Biochemist: How does a binder cover exposed aromatic and aliphatic side chains while also satisfying the charges and loop backbone among them? That is the problem at this site on a YqcC-like domain-containing protein from unclassified Porticoccaceae.

The target sequence is: MSRTYQQLSAMAKALEKELQNEGLWLTKPPSKVALSSAEPFAVDTLSFIQWLQFLFLPRIKQMCDEAAQLPEVSSIAPMAEEYFKSHQVDGDTIVARLTLIDQLITNA

The starting minibinder, of 87 residues, is: MELSDKEKEEFSEGAYAYNLFKELYEKLKEAGGKSLSELAEEDRKEAFELMRRLGRAKAKGDPNAEELEEEARELIDRVVERFKESQ

Structure prediction before any mutation:
């Protein structure tokens, strides 16, 4: 596993830990149908937090495990910032973790 | 494993425009639609491209970002109106 994938895997695990620490880590998964949404970000079936936990993080892990070609750009941190602002939740630690992930993917 | 077209949108500057994607979907749903794929391909392409431009503008701190967001909301209304007319 190259350094980039090792770093990305570690960053994904750190994000998971922060979601748990902030009480945002959900214990009940969405239905299989909800997870199979064809819409970007599963906007029709999942909240942002559900998308992050049940689709984004598993996909990042899979990319690292398979040494898959990473996307050229990642801009999830600004999306998270707007989500937390609109829901009046302090998500600064989550945004910070996503910023590191975005930077790693985009600069890779 | 290769990125899907859906994932390419998720990993683009368009993520800055997530709320607009959700607004488009909600308005389409109110108009009787079930999926963004029911929009005309031309309309969907135009909407996604504008959201990418907005995302790039927001990422760079471009002063035009506010105008682009306004343009995007107007485009959403037009696209949903065209969907209604096609029913």
């Amino acid at each position: 596993m190259s350094r980039t994938y090792q770093q990305l895997s570690a960053m994904a695990k750190a994000l998971e830990k922060e979601l748990q620490n902030e009480g945002l880590w959900l214990t009940k998964p969405p239905s299989k149908v909800a997870l199979s949404s064809a819409e970007p970000f599963a906007v029709d079936t999942l909240s942002f937090i559900q998308w992050l936990q049940f689709l984004f993080l598993p996909r990042i892990k899979q990319m690292c495990d398979e040494a898959a070609q990473l996307p050229e750009v990642s801009s999830i941190a600004p999306m998270a910032e707007e989500y937390f602002k609109s829901h009046q939740v302090d998500g600064d630690t989550i945004v910070a973790r996503l910023t590191l992930i975005d930077q790693l993917i985009t600069n890779a | 494993m290769e990125l899907s077209d859906k994932e390419k949108e998720e990993f683009s500057e368009g993520a800055y425009a997530y709320n607009l994607f959700k607004e488009l979907y909600e308005k389409l749903k109110e108009a009787g639609g079930k999926s963004l794929s029911e929009l005309a391909e031309e309309d969907r392409k135009e909407a996604f491209e504008l959201m990418r431009r907005l995302g790039r503008a927001k990422a760079k701190g471009d002063p035009n970002a506010e105008e682009l967001e306004e343009e995007a909301r107007e485009l959403i209304d037009r696209v949903v109106e065209r969907f209604k007319e096609s029913q």

Structural biologist: Every structure and binding outcome here is a prediction from a modelled interface, not a measurement. Each candidate is made from the parent, the best design so far, and replaces it only by improving on it.

Biochemist: What happens with valine in place of the binder's loop residue Leu3 and aspartate in place of Glu7, in helix 1?

Structural biologist: The modelled interface is essentially unchanged, so the parent stays. Val3 keeps target Pro71 and adds Gln69 and Leu70. Asp7 retains the salt bridge to target Arg59 and touches Met63. These conservative edits apparently preserve the useful chemistry.

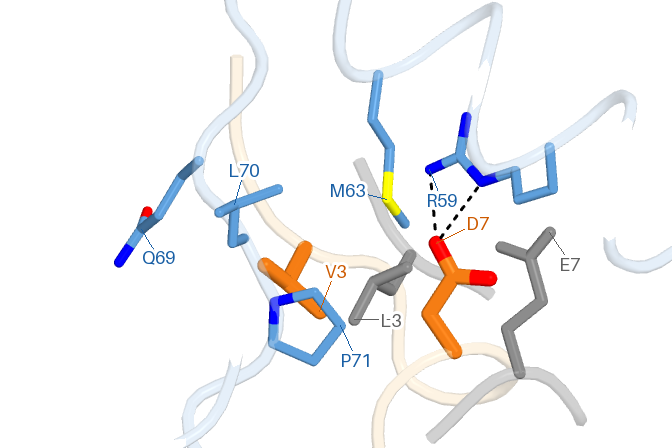
Valine in place of Leu3 and aspartate in place of Glu7, with old side chains gray, new ones orange and target residues, including Arg59 and Pro71, blue. Here and below, any dashes link polar atoms that lie close in one sampled model; some don't hold up in repeat predictions, and the text doesn't count them.

Biochemist: And isoleucine in place of Glu10, in helix 1?

Structural biologist: That is predicted to weaken binding. Glu10 lies against target Pro40, Phe41 and Trp51 and hydrogen-bonds to the Phe41 backbone. Isoleucine's side chain cannot make that bond, a plausible cause, though the candidate cannot be placed reliably.

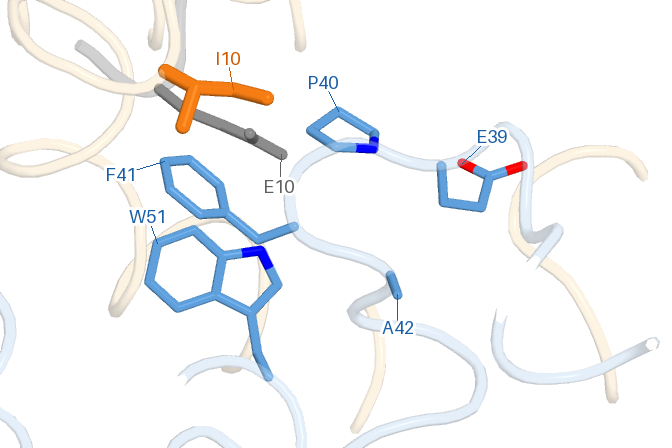
Isoleucine in place of Glu10, with target Pro40, Phe41 and Trp51.

Biochemist: What about asparagine in place of the terminal Met1, with arginine in place of Lys22 in helix 2?

Structural biologist: The modelled interface improves, making this the parent. Met1 touched target Arg59 and Gln62, whereas Asn1 meets Ala68. Arg22 keeps lysine's hydrogen bond to the target's Val43 backbone. Neither edit can be credited alone.

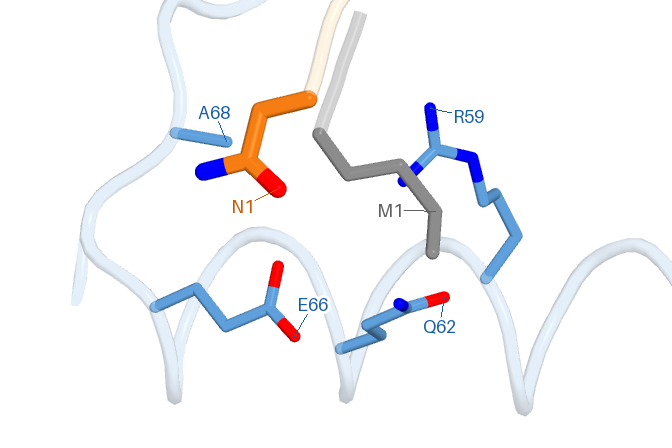
Asparagine in place of Met1, with target Arg59, Gln62 and Ala68.

Biochemist: Asparagine in place of Tyr18, in helix 2?

Structural biologist: It is computed to be strongly unfavorable. Tyrosine rests against target Phe41, Val43 and Met79, a hydrophobic patch that small, polar asparagine probably cannot cover. Its own contacts are uncertain.

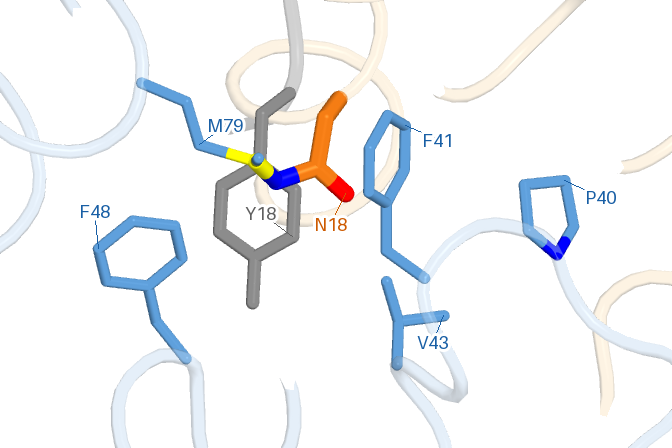
Asparagine in place of Tyr18, with target Phe41, Val43 and Met79.

Biochemist: How about leucine in place of Glu10, plus methionine in place of the binder's Phe48 in helix 3?

Structural biologist: The modelled interface deteriorates sharply, leaving no dependable pose. Binder Phe48 only grazed target Pro40, so I suspect the loss of glutamate's hydrogen bond, but the edits are not separated.

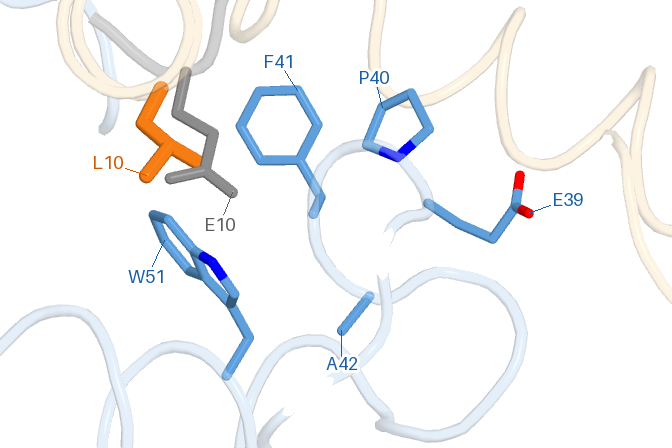
Leucine in place of Glu10, with target Pro40, Phe41 and Trp51.

Biochemist: Glutamate in place of Asn1, with threonine in place of Glu13 in helix 2?

Structural biologist: The pair is predicted to weaken binding. Asn1 touched target Ala68, and Glu13 merely brushed target Val73 and Ser75. With the new arrangement uncertain, those modest contacts do not explain the result.

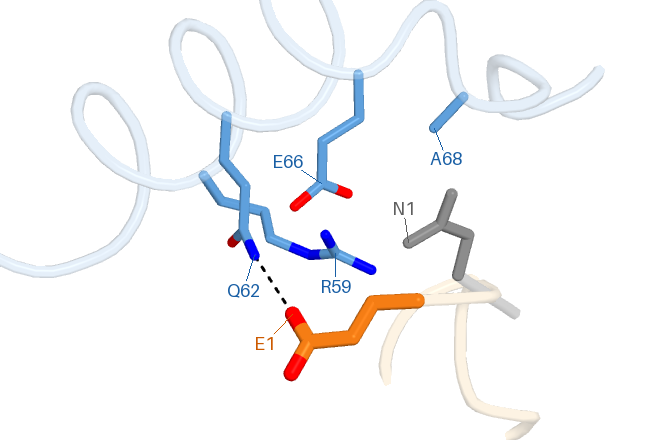
Glutamate in place of Asn1, with target Glu66 and Ala68.

Biochemist: What of methionine in place of Glu7 and asparagine in place of Tyr16, in helix 2?

Structural biologist: Together they are computed to be unfavorable. Methionine cannot keep the salt bridge to target Arg59, and asparagine lacks the ring that lay against target Ser75 and Pro78. Either loss could matter, and the new pose is unresolved.

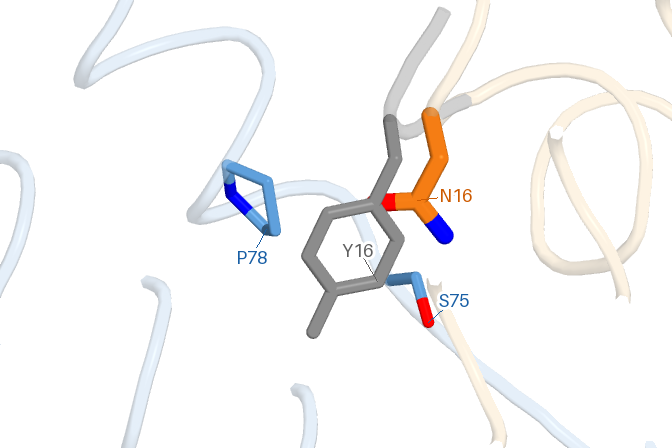
Asparagine in place of Tyr16, with target Ser75 and Pro78.

Biochemist: Threonine in place of Glu10?

Structural biologist: The modelled interface deteriorates. Threonine still touches target Phe41 and Trp51, but loses Pro40 and the backbone hydrogen bond, while binder Lys6 and Glu9 also lose packing. Polarity alone seems insufficient without glutamate's reach or charge.

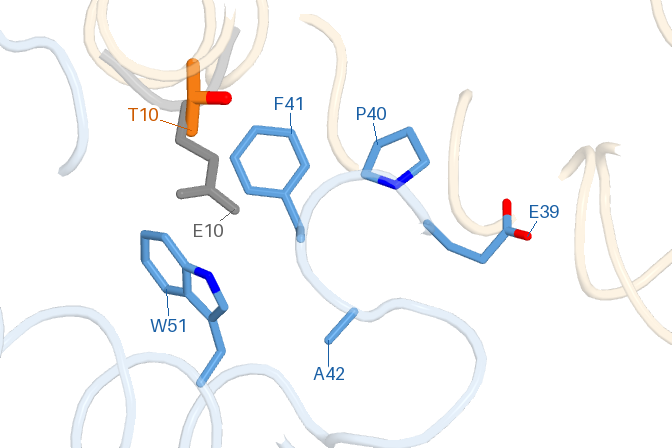
Threonine in place of Glu10, with target Pro40, Phe41 and Trp51.

Biochemist: And phenylalanine in place of Glu10, with isoleucine in place of the loop residue Leu36?

Structural biologist: This candidate is predicted to weaken binding greatly and has no trustworthy placement. Leu36 touched target Glu39 and bonded to it through its own backbone, as isoleucine could too. Phenylalanine's ring cannot replace glutamate's hydrogen bond, making it the likelier cause.

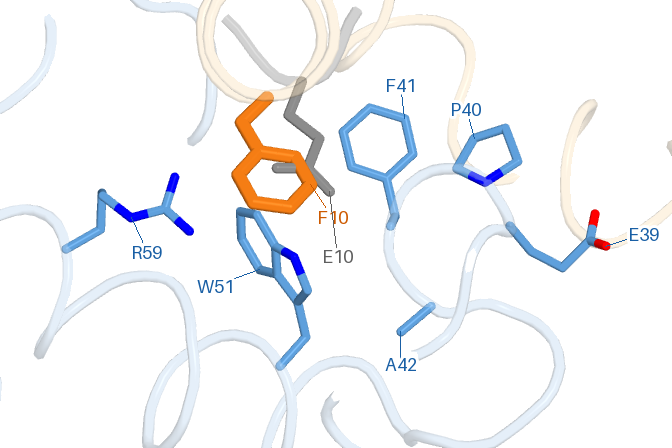
Phenylalanine in place of Glu10, with target Pro40, Phe41 and Trp51.

Biochemist: Methionine in place of Glu10?

Structural biologist: The edit is computed to be unfavorable. Its contacts are uncertain, but a long, flexible side chain apparently cannot substitute for a carboxylate accepting a hydrogen bond from the target's Phe41 backbone.

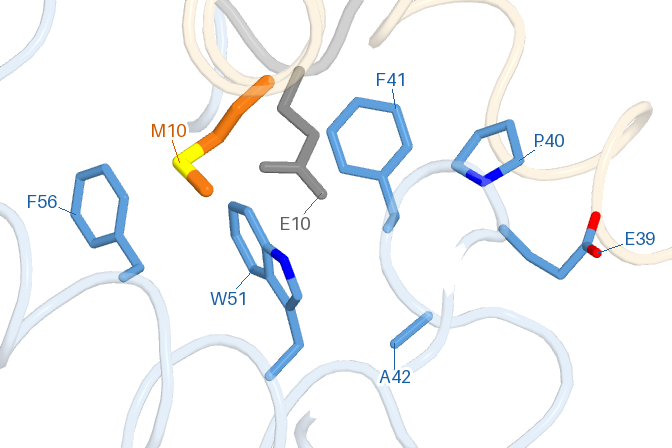
Methionine in place of Glu10, with target Phe41, Trp51 and Phe56.

Biochemist: What about aspartate in place of Tyr18 and tyrosine in place of Arg22?

Structural biologist: The modelled interface deteriorates severely, with no clear pose. The edits remove both the ring against target Phe41, Val43 and Met79 and the arginine bonded to Val43's backbone. A charge beside that hydrophobic patch is probably costly, though both edits may contribute.

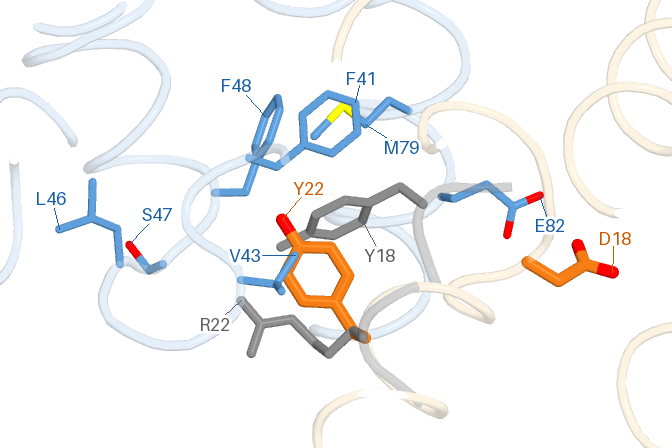
Aspartate in place of Tyr18 and tyrosine in place of Arg22, laid onto the parent's pose, with target Phe41, Val43 and Met79.

Biochemist: Leucine in place of Ala65, in helix 4?

Structural biologist: It is predicted to strengthen binding greatly, and this becomes the parent. Neither side chain steadily touches the target, so direct contacts do not explain it. Binder Tyr16 trades target Ser75 for Glu82, Tyr18 trades target Met79 for Pro40, and Asn19 picks up Met79. Perhaps the larger leucine adjusts how helix 2 sits within the binder.

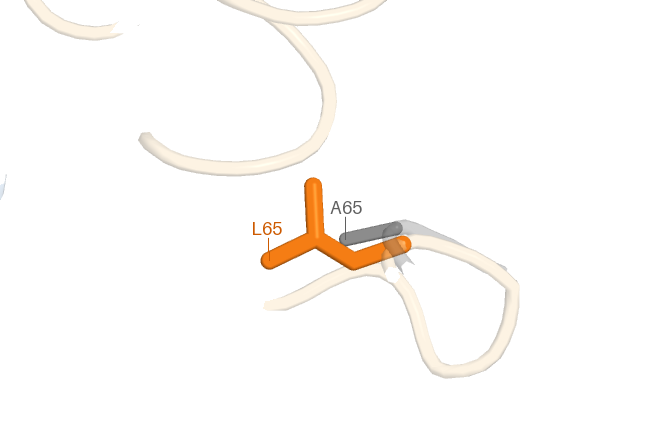
Leucine in place of Ala65, with the old binder laid onto the new pose and no target residue near enough to draw.

Biochemist: On this parent, what does methionine in place of Glu10 do?

Structural biologist: Here it is computed to be strongly unfavorable. Glu10 now hydrogen-bonds to target Trp51 as well as the Phe41 backbone, so there may be more to lose. The candidate cannot be positioned with confidence.

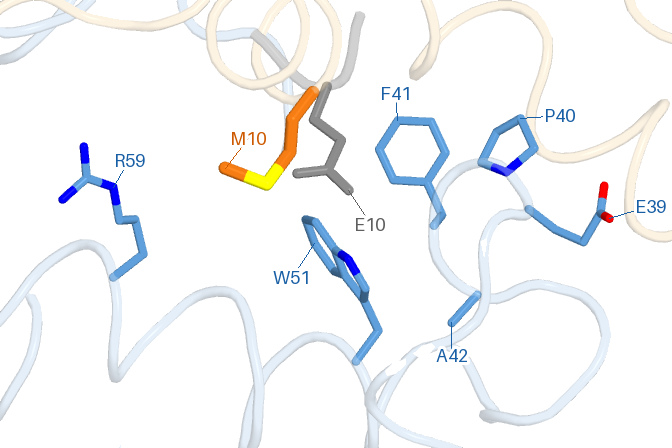
Methionine in place of Glu10, with target Phe41, Trp51 and Arg59.

Biochemist: Leucine in place of Asn19 and lysine in place of Arg22, both in helix 2?

Structural biologist: The modelled interface deteriorates. Leu19 touches target Met79, Glu82 and Tyr83 but forfeits asparagine's bond to the Met79 backbone. Arg22 bonded to the backbone of target Phe41 and Leu46; lysine bonds to Val43 and Leu46 and loses packing against target Ser47 and Phe48. Leucine's added contact seemingly fails to compensate.

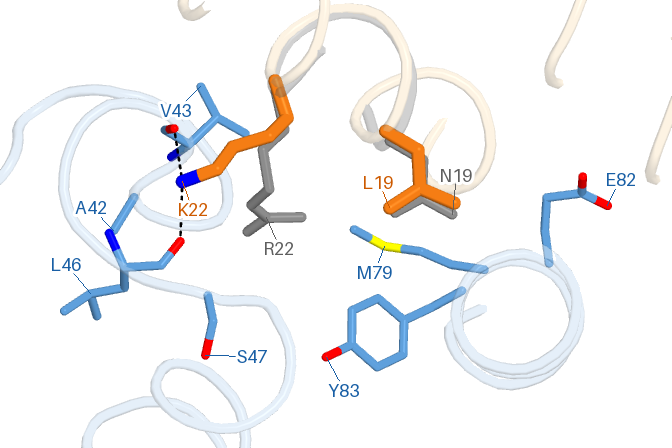
Leucine in place of Asn19 and lysine in place of Arg22, with target Val43, Leu46 and Met79.

Biochemist: How does lysine in place of Glu69, in helix 4, fare?

Structural biologist: Predicted binding stays level, so the edit is not kept. A like-charge approach to target Glu82 becomes a salt bridge, and binder Tyr16 gains a hydrogen bond to Glu82. The cost of taking those groups out of water may offset the gain.

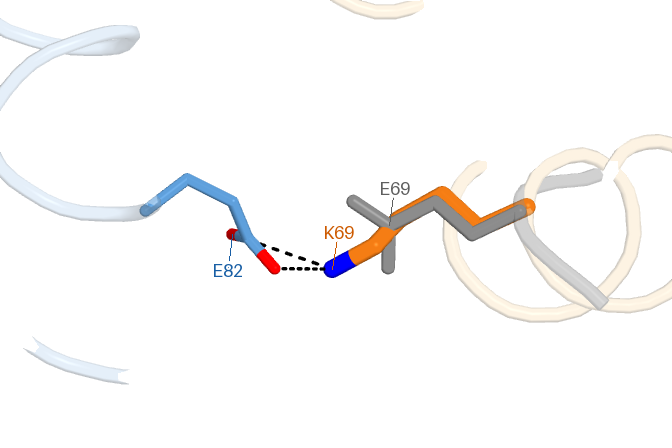
Lysine in place of Glu69, with target Glu82.

Biochemist: Serine in place of Phe11, in the loop after helix 1?

Structural biologist: That is predicted to weaken binding substantially. Phenylalanine nestles against target Phe56, Pro71 and Ser74, whereas serine only skims Phe41 and Pro71. The pose shifts and binder Leu3 and Lys6 lose contacts, suggesting that the ring anchors this end.

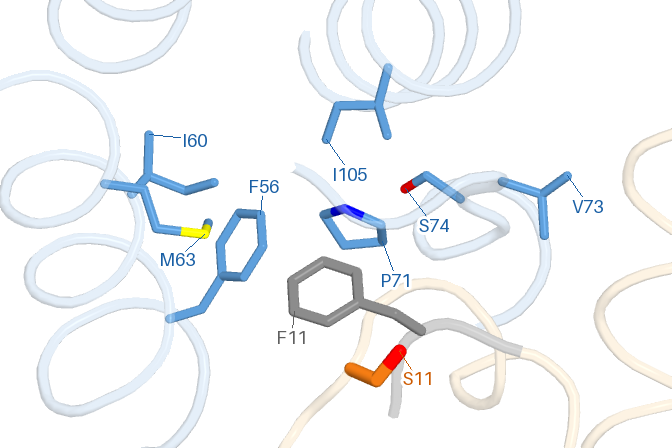
Serine in place of Phe11, with target Phe56, Pro71 and Ser74.

Biochemist: And tyrosine in place of Phe21, in helix 2, with isoleucine in place of Leu36?

Structural biologist: The pair is computed to be favorable and is carried forward. Phe21 hardly reached target Val43, while Tyr21 lies against Pro40 and Phe41. Leu36 had no steady contact in this parent, but Ile36's backbone bonds to target Glu39. Either edit may help, despite some lost contacts at binder Tyr18, Asn19 and Arg22.

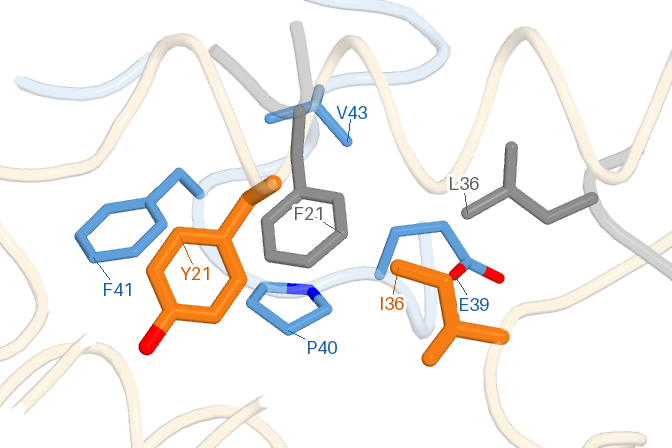
Tyrosine in place of Phe21 and isoleucine in place of Leu36, with target Glu39, Pro40 and Phe41.

Biochemist: Tyrosine in place of Phe11, with asparagine in place of the loop residue Ser35?

Structural biologist: The modelled interface deteriorates markedly. Tyr11 gains target Val73 but loses Ile60 and Met63, which Phe11 reaches in this parent; a hydroxyl may suit that nonpolar patch poorly. Binder positions 35 and 36 also lose their hydrogen bonds to target Glu39, so either edit could be responsible.

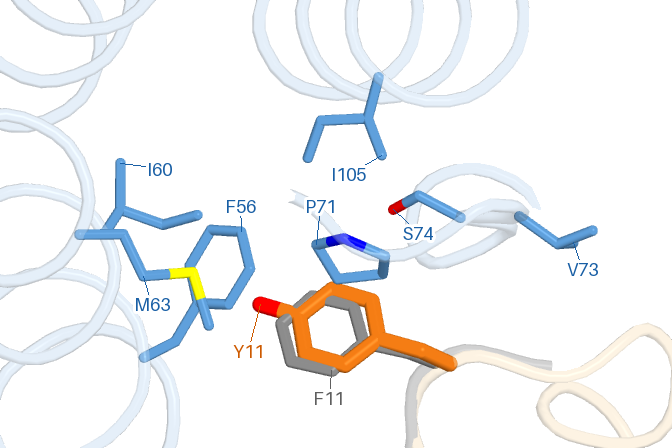
Tyrosine in place of Phe11, with target Phe56, Ile60 and Met63.

Biochemist: Which design is best overall?

Structural biologist: The one carrying Asn1, Tyr21, Arg22, Ile36 and Leu65. Its modelled interface is confident and greatly improved over the start.

Its sequence is: NELSDKEKEEFSEGAYAYNLYRELYEKLKEAGGKSISELAEEDRKEAFELMRRLGRAKAKGDPNLEELEEEARELIDRVVERFKESQ

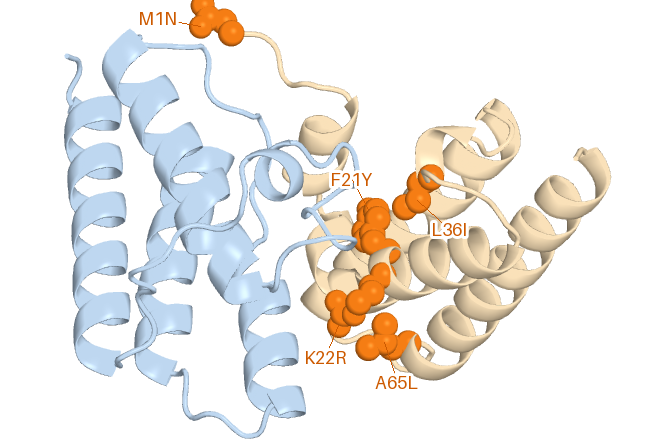
The final complex, with the target pale blue, the binder pale orange and side chains differing from the start as orange spheres.

Biochemist: So what does this target want from a binder?

Structural biologist: The predictions favor glutamate at binder position 10, bonding to target Trp51 and the Phe41 backbone; phenylalanine at 11, against target Phe56, Ile60 and Pro71; and tyrosine at 18, over target Phe41, Val43 and Met79. They also favor leucine at 65, away from the interface. With less certainty, since these edits came paired, they support an acid at 7 facing target Arg59, tyrosines at 16 and 21, asparagine at 19, arginine at 22, and Ser35 and Ile36 bonding to target Glu39. They disfavor hydrophobic residues or threonine at 10 and small polar residues at 11 or 18, and they show no clear benefit from an added salt bridge to target Glu82.